How does a small protein grip a surface made mostly of loops, where charged and greasy side chains alternate? That is the problem posed by this site on a DUF4843 domain-containing protein from Flavobacteriaceae. A binder has to cover the hydrophobic groups without leaving their polar neighbours short of partners.

Here is the target: MKDTKYALKFFIGVCTMGMLSLIGCNKDSIEDFQKAYVHIMQNESNIVNVNSNRRDIATYYIYYSTPATSKDLLVNYRIEPGTGLKEGRDYKIITTENPLLFPAGVYQRPIQIRWLEHELDETLDNTIKIILENTNNDDVAVGLPGPAQNQSEFIIKKVNP

And here is our starting design, a helical minibinder of 63 residues: SEEERLLRFRRQTLKIFRKAMRIAKARGDSGYALGFLRDLEKRVPKPVAEFLERIRRRLRGPQ

Modelled complex:
């Protein structure tokens, strides 16, 4: 395609594809991973089910993922029940510390919830969300690097057995 | 050549990933390594990203 009009169309197409490739791979080197973040997960997932007939204290962990730590970190979070769940009937939040302290050298901290037995209305929102809000260190991101699943929220869905 | 470039990217990503895995294992925080892989997959050529995705899927297992 050396003809002027075809060369222009071909050139635009090649430049477009090349620019998309270069956007992803502009340099030949990769910098060391230096990002720090807080996230919440269980078994690499931010969603779990719990049976509505449970009567136990469960522990869920917030993780502080950092190359190094030399200072305390405070993590602000909130707990949001759905319309189908009521504290004192379906669950009880045991952990009262908020913001949650990660002392220097500590990389995970617990959030404890007591599950209470109560049959659910399956037409309602029977979830509890633990939502990470912010920290006292602007260099620590909330959630994992990457697009959709940040682990900045943890969703616990109660289900009837 | 492009093949040599891709091999360089692969070597660098594995080196950095192994460092992240050591830290993740020491802290019981597999999310550190997974978060690293997700970030890295966005910054490397597509063939390398697909290789990293296979590693990430192998690490998670059928859970």
């Amino acid at each position: 395609m050396k003809d002027t009009k075809y060369a222009l169309k071909f050139f635009i197409g090649v430049c477009t594809m090349g620019m998309l490739s270069l956007i992803g791979c502009n340099k030949d080197s990769i910098e060391d991973f230096q990002k720090a973040y807080v996230h919440i997960m269980q078994n690499e997932s931010n969603i779990v089910n719990v049976n509505s007939n449970r009567r136990d204290i469960a522990t869920y962990y917030i993780y502080y993922s950092t190359p190094a730590t030399s200072k305390d970190l405070l993590v602000n979070y909130r707990i949001e029940p759905g319309t189908g769940l009521k504290e004192g009937r379906d669950y009880k939040i045991i952990t009262t510390e908020n913001p949650l302290l990660f002392p220097a050298g500590v990389y995970q901290r617990p959030i404890q919830i007591r599950w209470l037995e109560h049959e659910l209305d399956e037409t309602l929102d029977n979830t509890i969300k633990i939502i990470l809000e912010n920290t006292n260190n602007d260099d620590v991101a909330v959630g994992l690097p990457g697009p959709a699943q940040n682990q900045s929220e943890f969703i616990i869905k109660k289900v009837n057995p | 050549s492009e093949e040599e470039r891709l091999l360089r990217f692969r070597r660098q990503t594995l080196k950095i990933f192994r460092k992240a895995m050591r830290i993740a294992k020491a802290r019981g925080d597999s999310g550190y390594a997974l978060g690293f892989l997700r970030d890295l997959e966005k910054r490397v050529p597509k063939p390398v990203a697909e290789f990293l995705e296979r590693i990430r899927r192998r690490l998670r297992g059928p859970q």

All the structures and binding outcomes we discuss are computed, not measured. Each round alters the current lead, meaning the best design so far.

## Round 1: Y32M

We begin with Y32M, and the predicted verdict is a loss. The binder's Tyr32, in helix 2, rests against target Phe33, Ser65 and Thr66, while its backbone hydrogen-bonds to target Tyr37. With methionine, no reliable bound structure emerges. A flexible chain probably cannot replace that broad, flat ring.

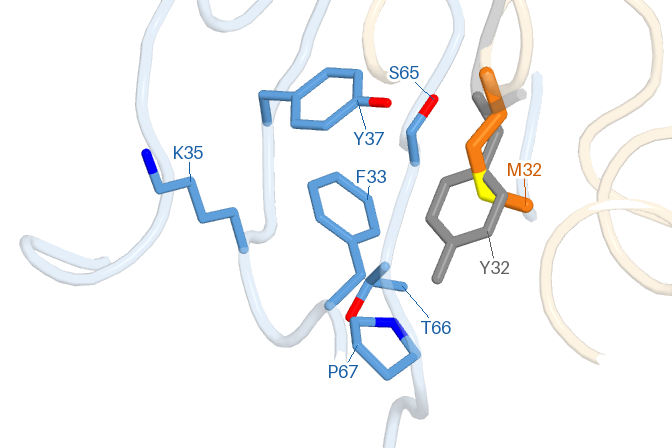
Y32M on the earlier pose, with the old side chain gray, the new one orange, and target residues, including Phe33, Ser65 and Thr66, blue. Throughout, dashed lines are the polar contacts of just the one model drawn; the text counts only contacts that most of the models share.

## Round 2: R27M and V44I

Carrying R27M and V44I, the binder is expected to attach less firmly. Its Arg27, in helix 1, hydrogen-bonds to the backbone of target Thr66 and lies against target Tyr107, while its loop residue Val44 touches target Ile30. The variant's placement is uncertain. Methionine cannot donate that hydrogen bond, but either swap could be responsible.

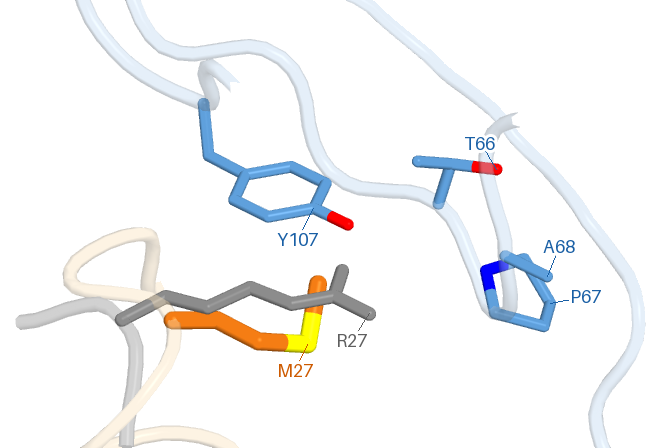
R27M on the earlier pose, near target Thr66 and Tyr107.

## Round 3: R5E and R43D

Applied to the current lead, R5E and R43D are predicted to disfavor binding. Binder Arg5 forms a salt bridge with target Asp28 and hydrogen-bonds to the target's Cys25 backbone; binder Arg43 only grazes target Gly24, Ile30 and Glu31. Both new acids might be repelled here, though we have no dependable structure to check.

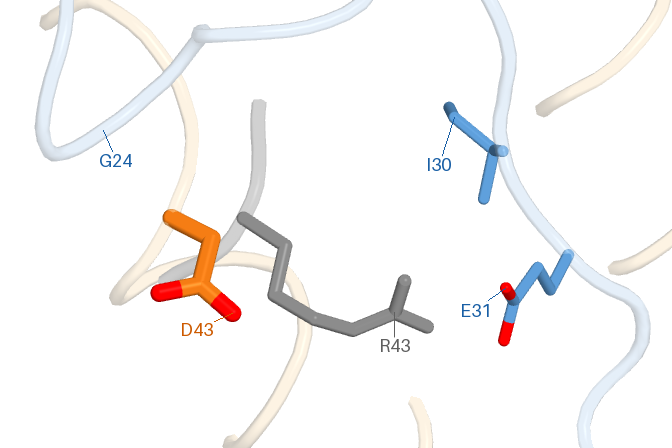
R43D on the earlier pose, near target Gly24, Ile30 and Glu31.

## Round 4: F9R

For F9R, the computed verdict is a loss. The binder's Phe9, in helix 1, lies against target Asp28 and Ile30. Arginine could in principle pair with the aspartate, but the variant finds no convincing placement. This lead may depend on the ring's hydrophobic contact.

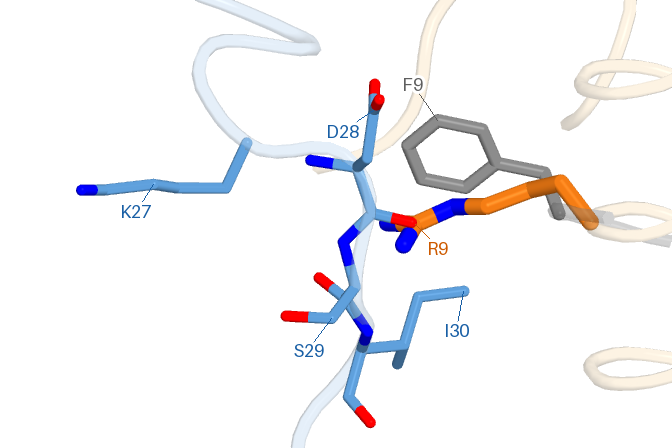
F9R on the earlier pose, near target Asp28 and Ile30.

## Round 5: R27D and D39E

With R27D and D39E, the modelled binder holds less firmly. Aspartate lacks the reach and hydrogen-bond donors that binder Arg27 offers target Thr66. Glutamate keeps the charge of binder Asp39, but may shift its salt bridge with target Lys35. The new contacts are unclear, and we cannot separate the two effects.

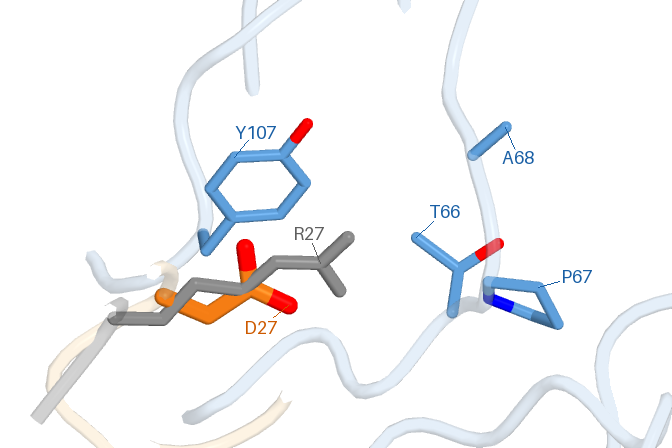
R27D on the earlier pose, near target Thr66 and Tyr107.

## Round 6: K42E

The swap K42E favors predicted binding, and we carry it forward. Binder Lys42, in helix 2, only brushes target Gly146 and Pro147, and the glutamate makes no lasting contact with the target. The contacts do not explain this gain.

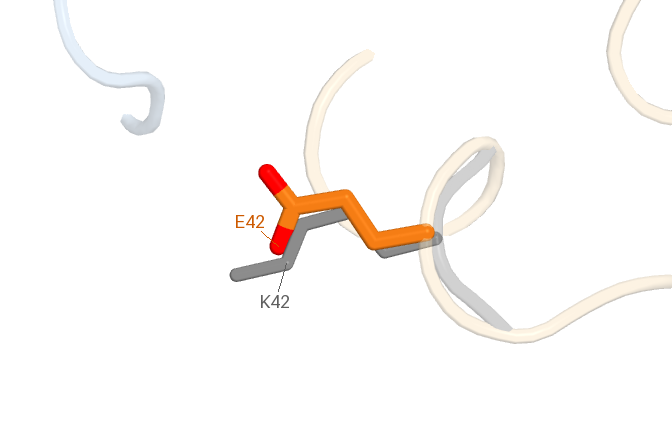
K42E, with the old binder laid onto the new pose and no target residue close enough to draw.

## Round 7: D29Y

Next comes D29Y, and the verdict is a large predicted loss. From a loop, binder Asp29 hydrogen-bonds to target His39 and Ser65 and sits against target Tyr63, all on strands. Tyrosine leaves the complex ill defined. It is probably too bulky for a spot where a compact carboxylate satisfies both polar partners.

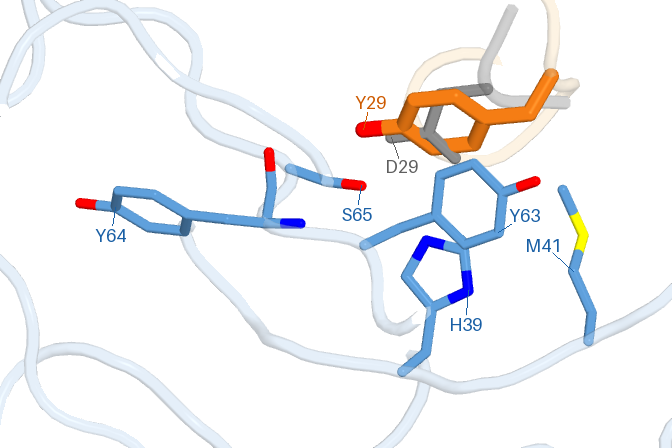
D29Y on the earlier pose, near target His39, Tyr63 and Ser65.

## Round 8: G35F and R60I

Carrying G35F and R60I, the binder is predicted to attach less firmly, with no clear placement. Its Gly35 skims target Phe33, Tyr37 and Pro145, and its Arg60, in helix 3, hardly reaches target Glu44 and Asn150. A ring in place of glycine may crowd the interface, but neither swap is tested alone.

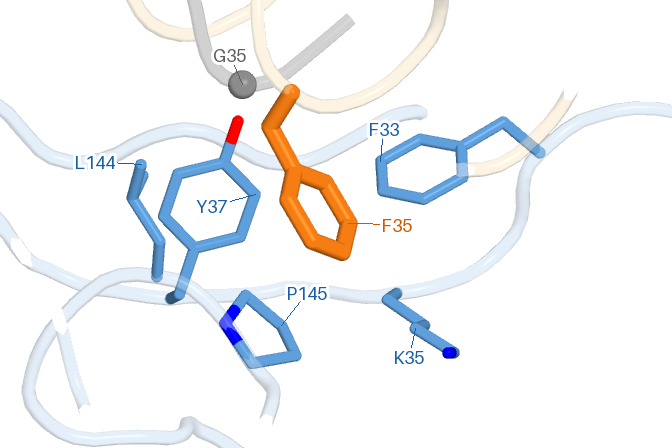
G35F near target Phe33, Tyr37 and Pro145.

## Round 9: R43V

Applied to the current lead, R43V strongly disfavors computed binding. The binder's loop residue Arg43 makes only glancing contact with target Ile30 and Glu31, yet valine gives no trustworthy complex. Positive charge may help near this acidic loop, but such light contacts do not account for so large a loss.

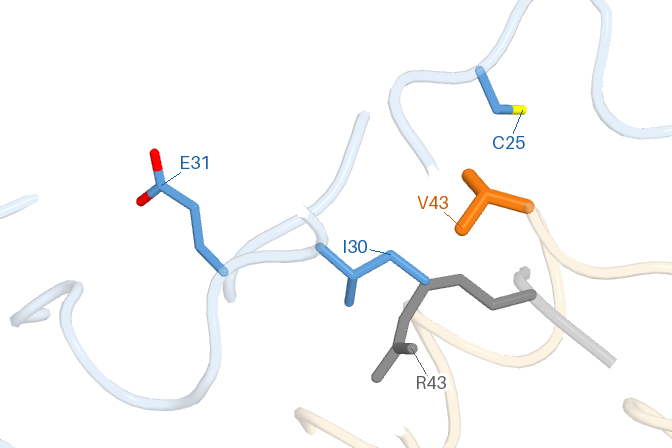
R43V near target Cys25, Ile30 and Glu31.

## Round 10: F9E

For F9E, the predicted verdict is a loss. In this lead, binder Phe9 leans on target Lys27 and Ile30; with glutamate, the arrangement is uncertain. An acid presumably covers the isoleucine poorly, and nearby target Asp28 may repel it.

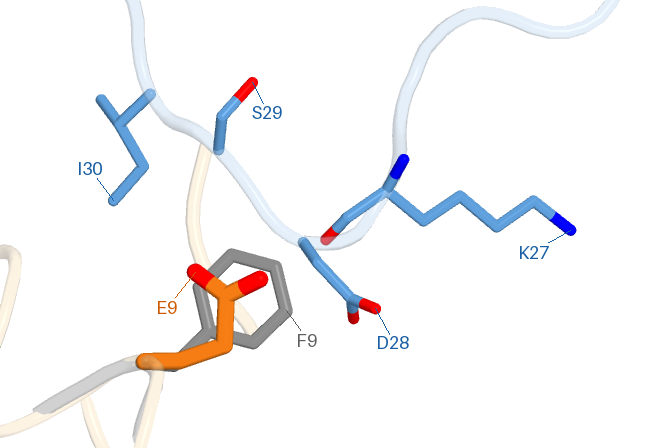
F9E on the earlier pose, near target Lys27, Asp28 and Ile30.

## Round 11: D39R

With D39R, the binder is expected to hold far less firmly. Its Asp39, in helix 2, touches target Phe33 and forms a salt bridge with target Lys35. The variant has no settled position, plausibly because an attractive pair becomes two positive charges facing each other.

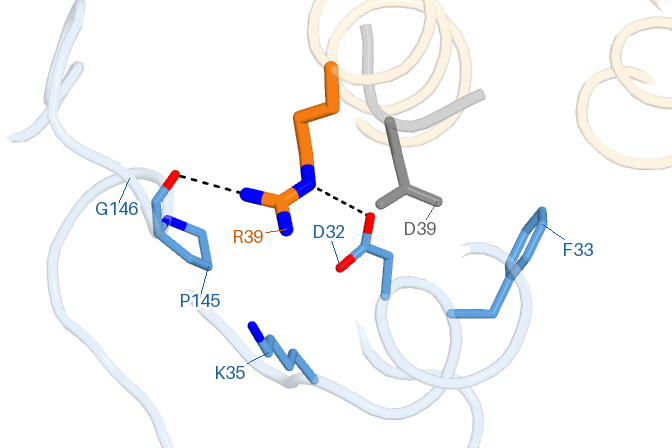
D39R near target Phe33, Lys35 and Pro145.

## Round 12: F36A

The swap F36A strongly favors predicted binding, and joins K42E in the current lead. Alanine at binder position 36 still touches target Phe33, as phenylalanine did, and binder Arg43 gains a hydrogen bond to the backbone of target Glu31. The likely reading is that the large ring holds the two surfaces apart, whereas a methyl group lets helix 2 settle. So a residue can make a contact and still be in the way.

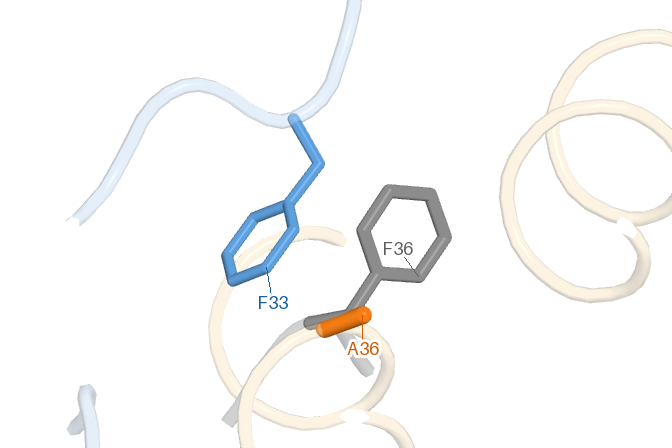
F36A beside target Phe33.

## Round 13: A36M

For A36M, the computed verdict is a loss, so alanine stays. Methionine also touches target Phe33, so the partner is unchanged. Alanine now outranks two larger hydrophobic residues, which suggests that space here is tight.

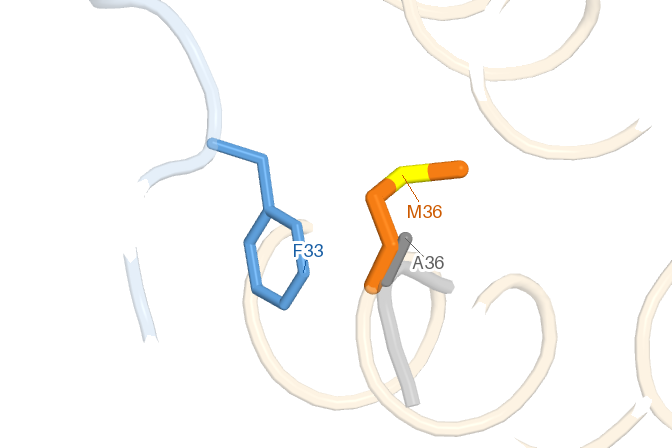
A36M beside target Phe33.

## Round 14: R27N

Carrying R27N, the binder is predicted to attach far less firmly. Its Arg27 hydrogen-bonds to the target's Thr66 backbone, lies along target Tyr107, and now bonds through its own backbone to target Gln108. Asparagine, which yields no reliable complex, is probably too short to preserve this network. This time the loss belongs to position 27 alone.

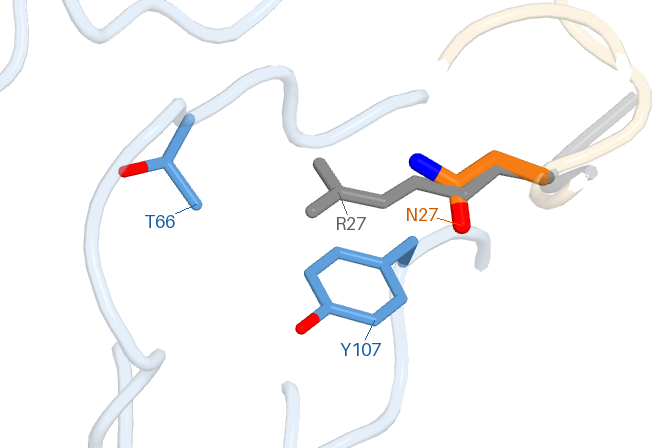
R27N on the earlier pose, near target Thr66 and Tyr107.

## Round 15: F9R

Applied to the current lead, F9R is about neutral for predicted binding, and we keep phenylalanine. Like the ring, arginine touches target Asp28 and Ile30, and it adds a salt bridge to that aspartate and a hydrogen bond to its backbone. These may just offset the lost aromatic surface. Recall that the same swap loses in round 4: perhaps a binder carrying K42E and F36A is secure enough to tolerate it.

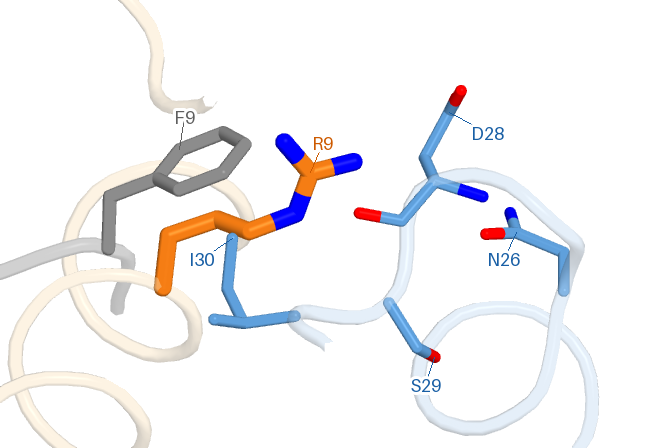
F9R near target Asp28 and Ile30.

## Round 16: R5K and T13A

For R5K with T13A, the computed verdict is roughly neutral, and the lead stands. Lysine at binder position 5 still touches target Asp28 but loses arginine's salt bridge. Alanine at position 13 scarcely reaches target Ile30, which threonine contacts. Neither weakened interaction seems essential in this lead.

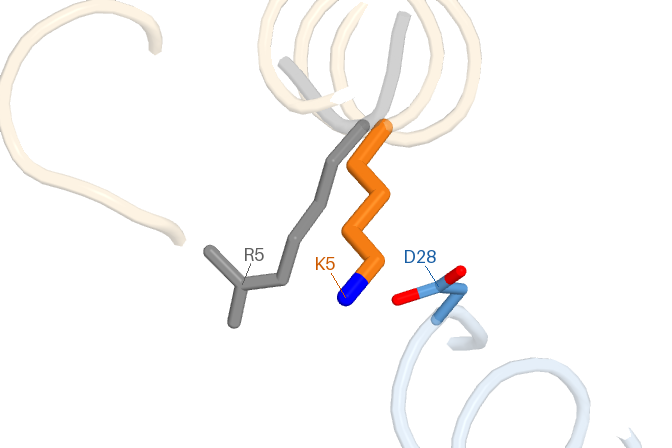
R5K beside target Asp28.

## Round 17: R38Y and R60F

With R38Y and R60F, the binder is expected to attach more firmly, and we keep both. Binder Arg38 touches target Pro145; tyrosine retains that contact, reaches target Leu144 and hydrogen-bonds to target Asn150. Binder Phe60 rests against target Glu44, where arginine has no steady partner, and binder Leu34 also gains contact with target Leu144. A ring tipped with a hydroxyl seems well suited to this partly hydrophobic loop, but the credit goes to the pair.

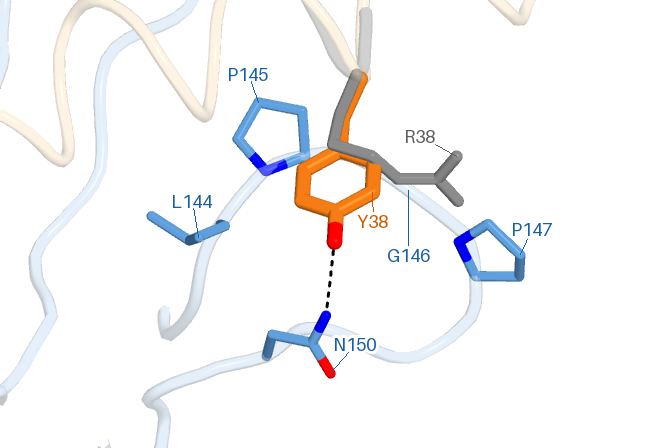
R38Y near target Leu144, Pro145 and Asn150.

## What this target wants

The best design overall carries F36A, R38Y, K42E and R60F. Its predicted binding is far better than the start's, and its interface is modelled with confidence.

Here is its sequence: SEEERLLRFRRQTLKIFRKAMRIAKARGDSGYALGALYDLEERVPKPVAEFLERIRRRLFGPQ

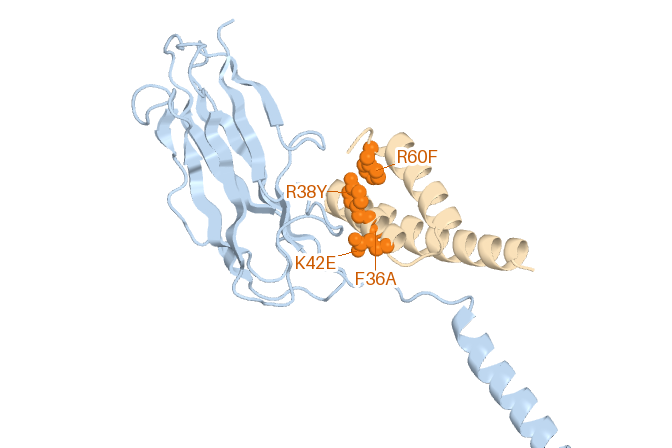
The final complex, with the target pale blue, the binder pale orange, and side chains that differ from the start as orange spheres.

So what do the predictions favor? At the centre, they favor a long, hydrogen-bonding Arg27 for target Thr66 and Tyr107, a compact Asp29 for target His39 and Ser65, an aromatic Tyr32 against target Phe33, and an acidic Asp39 opposite target Lys35.

Around these anchors, they favor a small residue at binder position 36, arginine at 43 and, for unclear reasons, glutamate at 42. Aromatic residues at binder positions 38 and 60, taken together, extend the interface. Helix 1 covers target Asp28 and Ile30, and tolerates some change at positions 5, 9 and 13 once Ala36 and Glu42 are in place.

They argue against bulk at binder positions 29 and 36, and possibly 35, against shortening Arg27 or replacing Arg43, and against an acid at 9 or a positive charge at 39.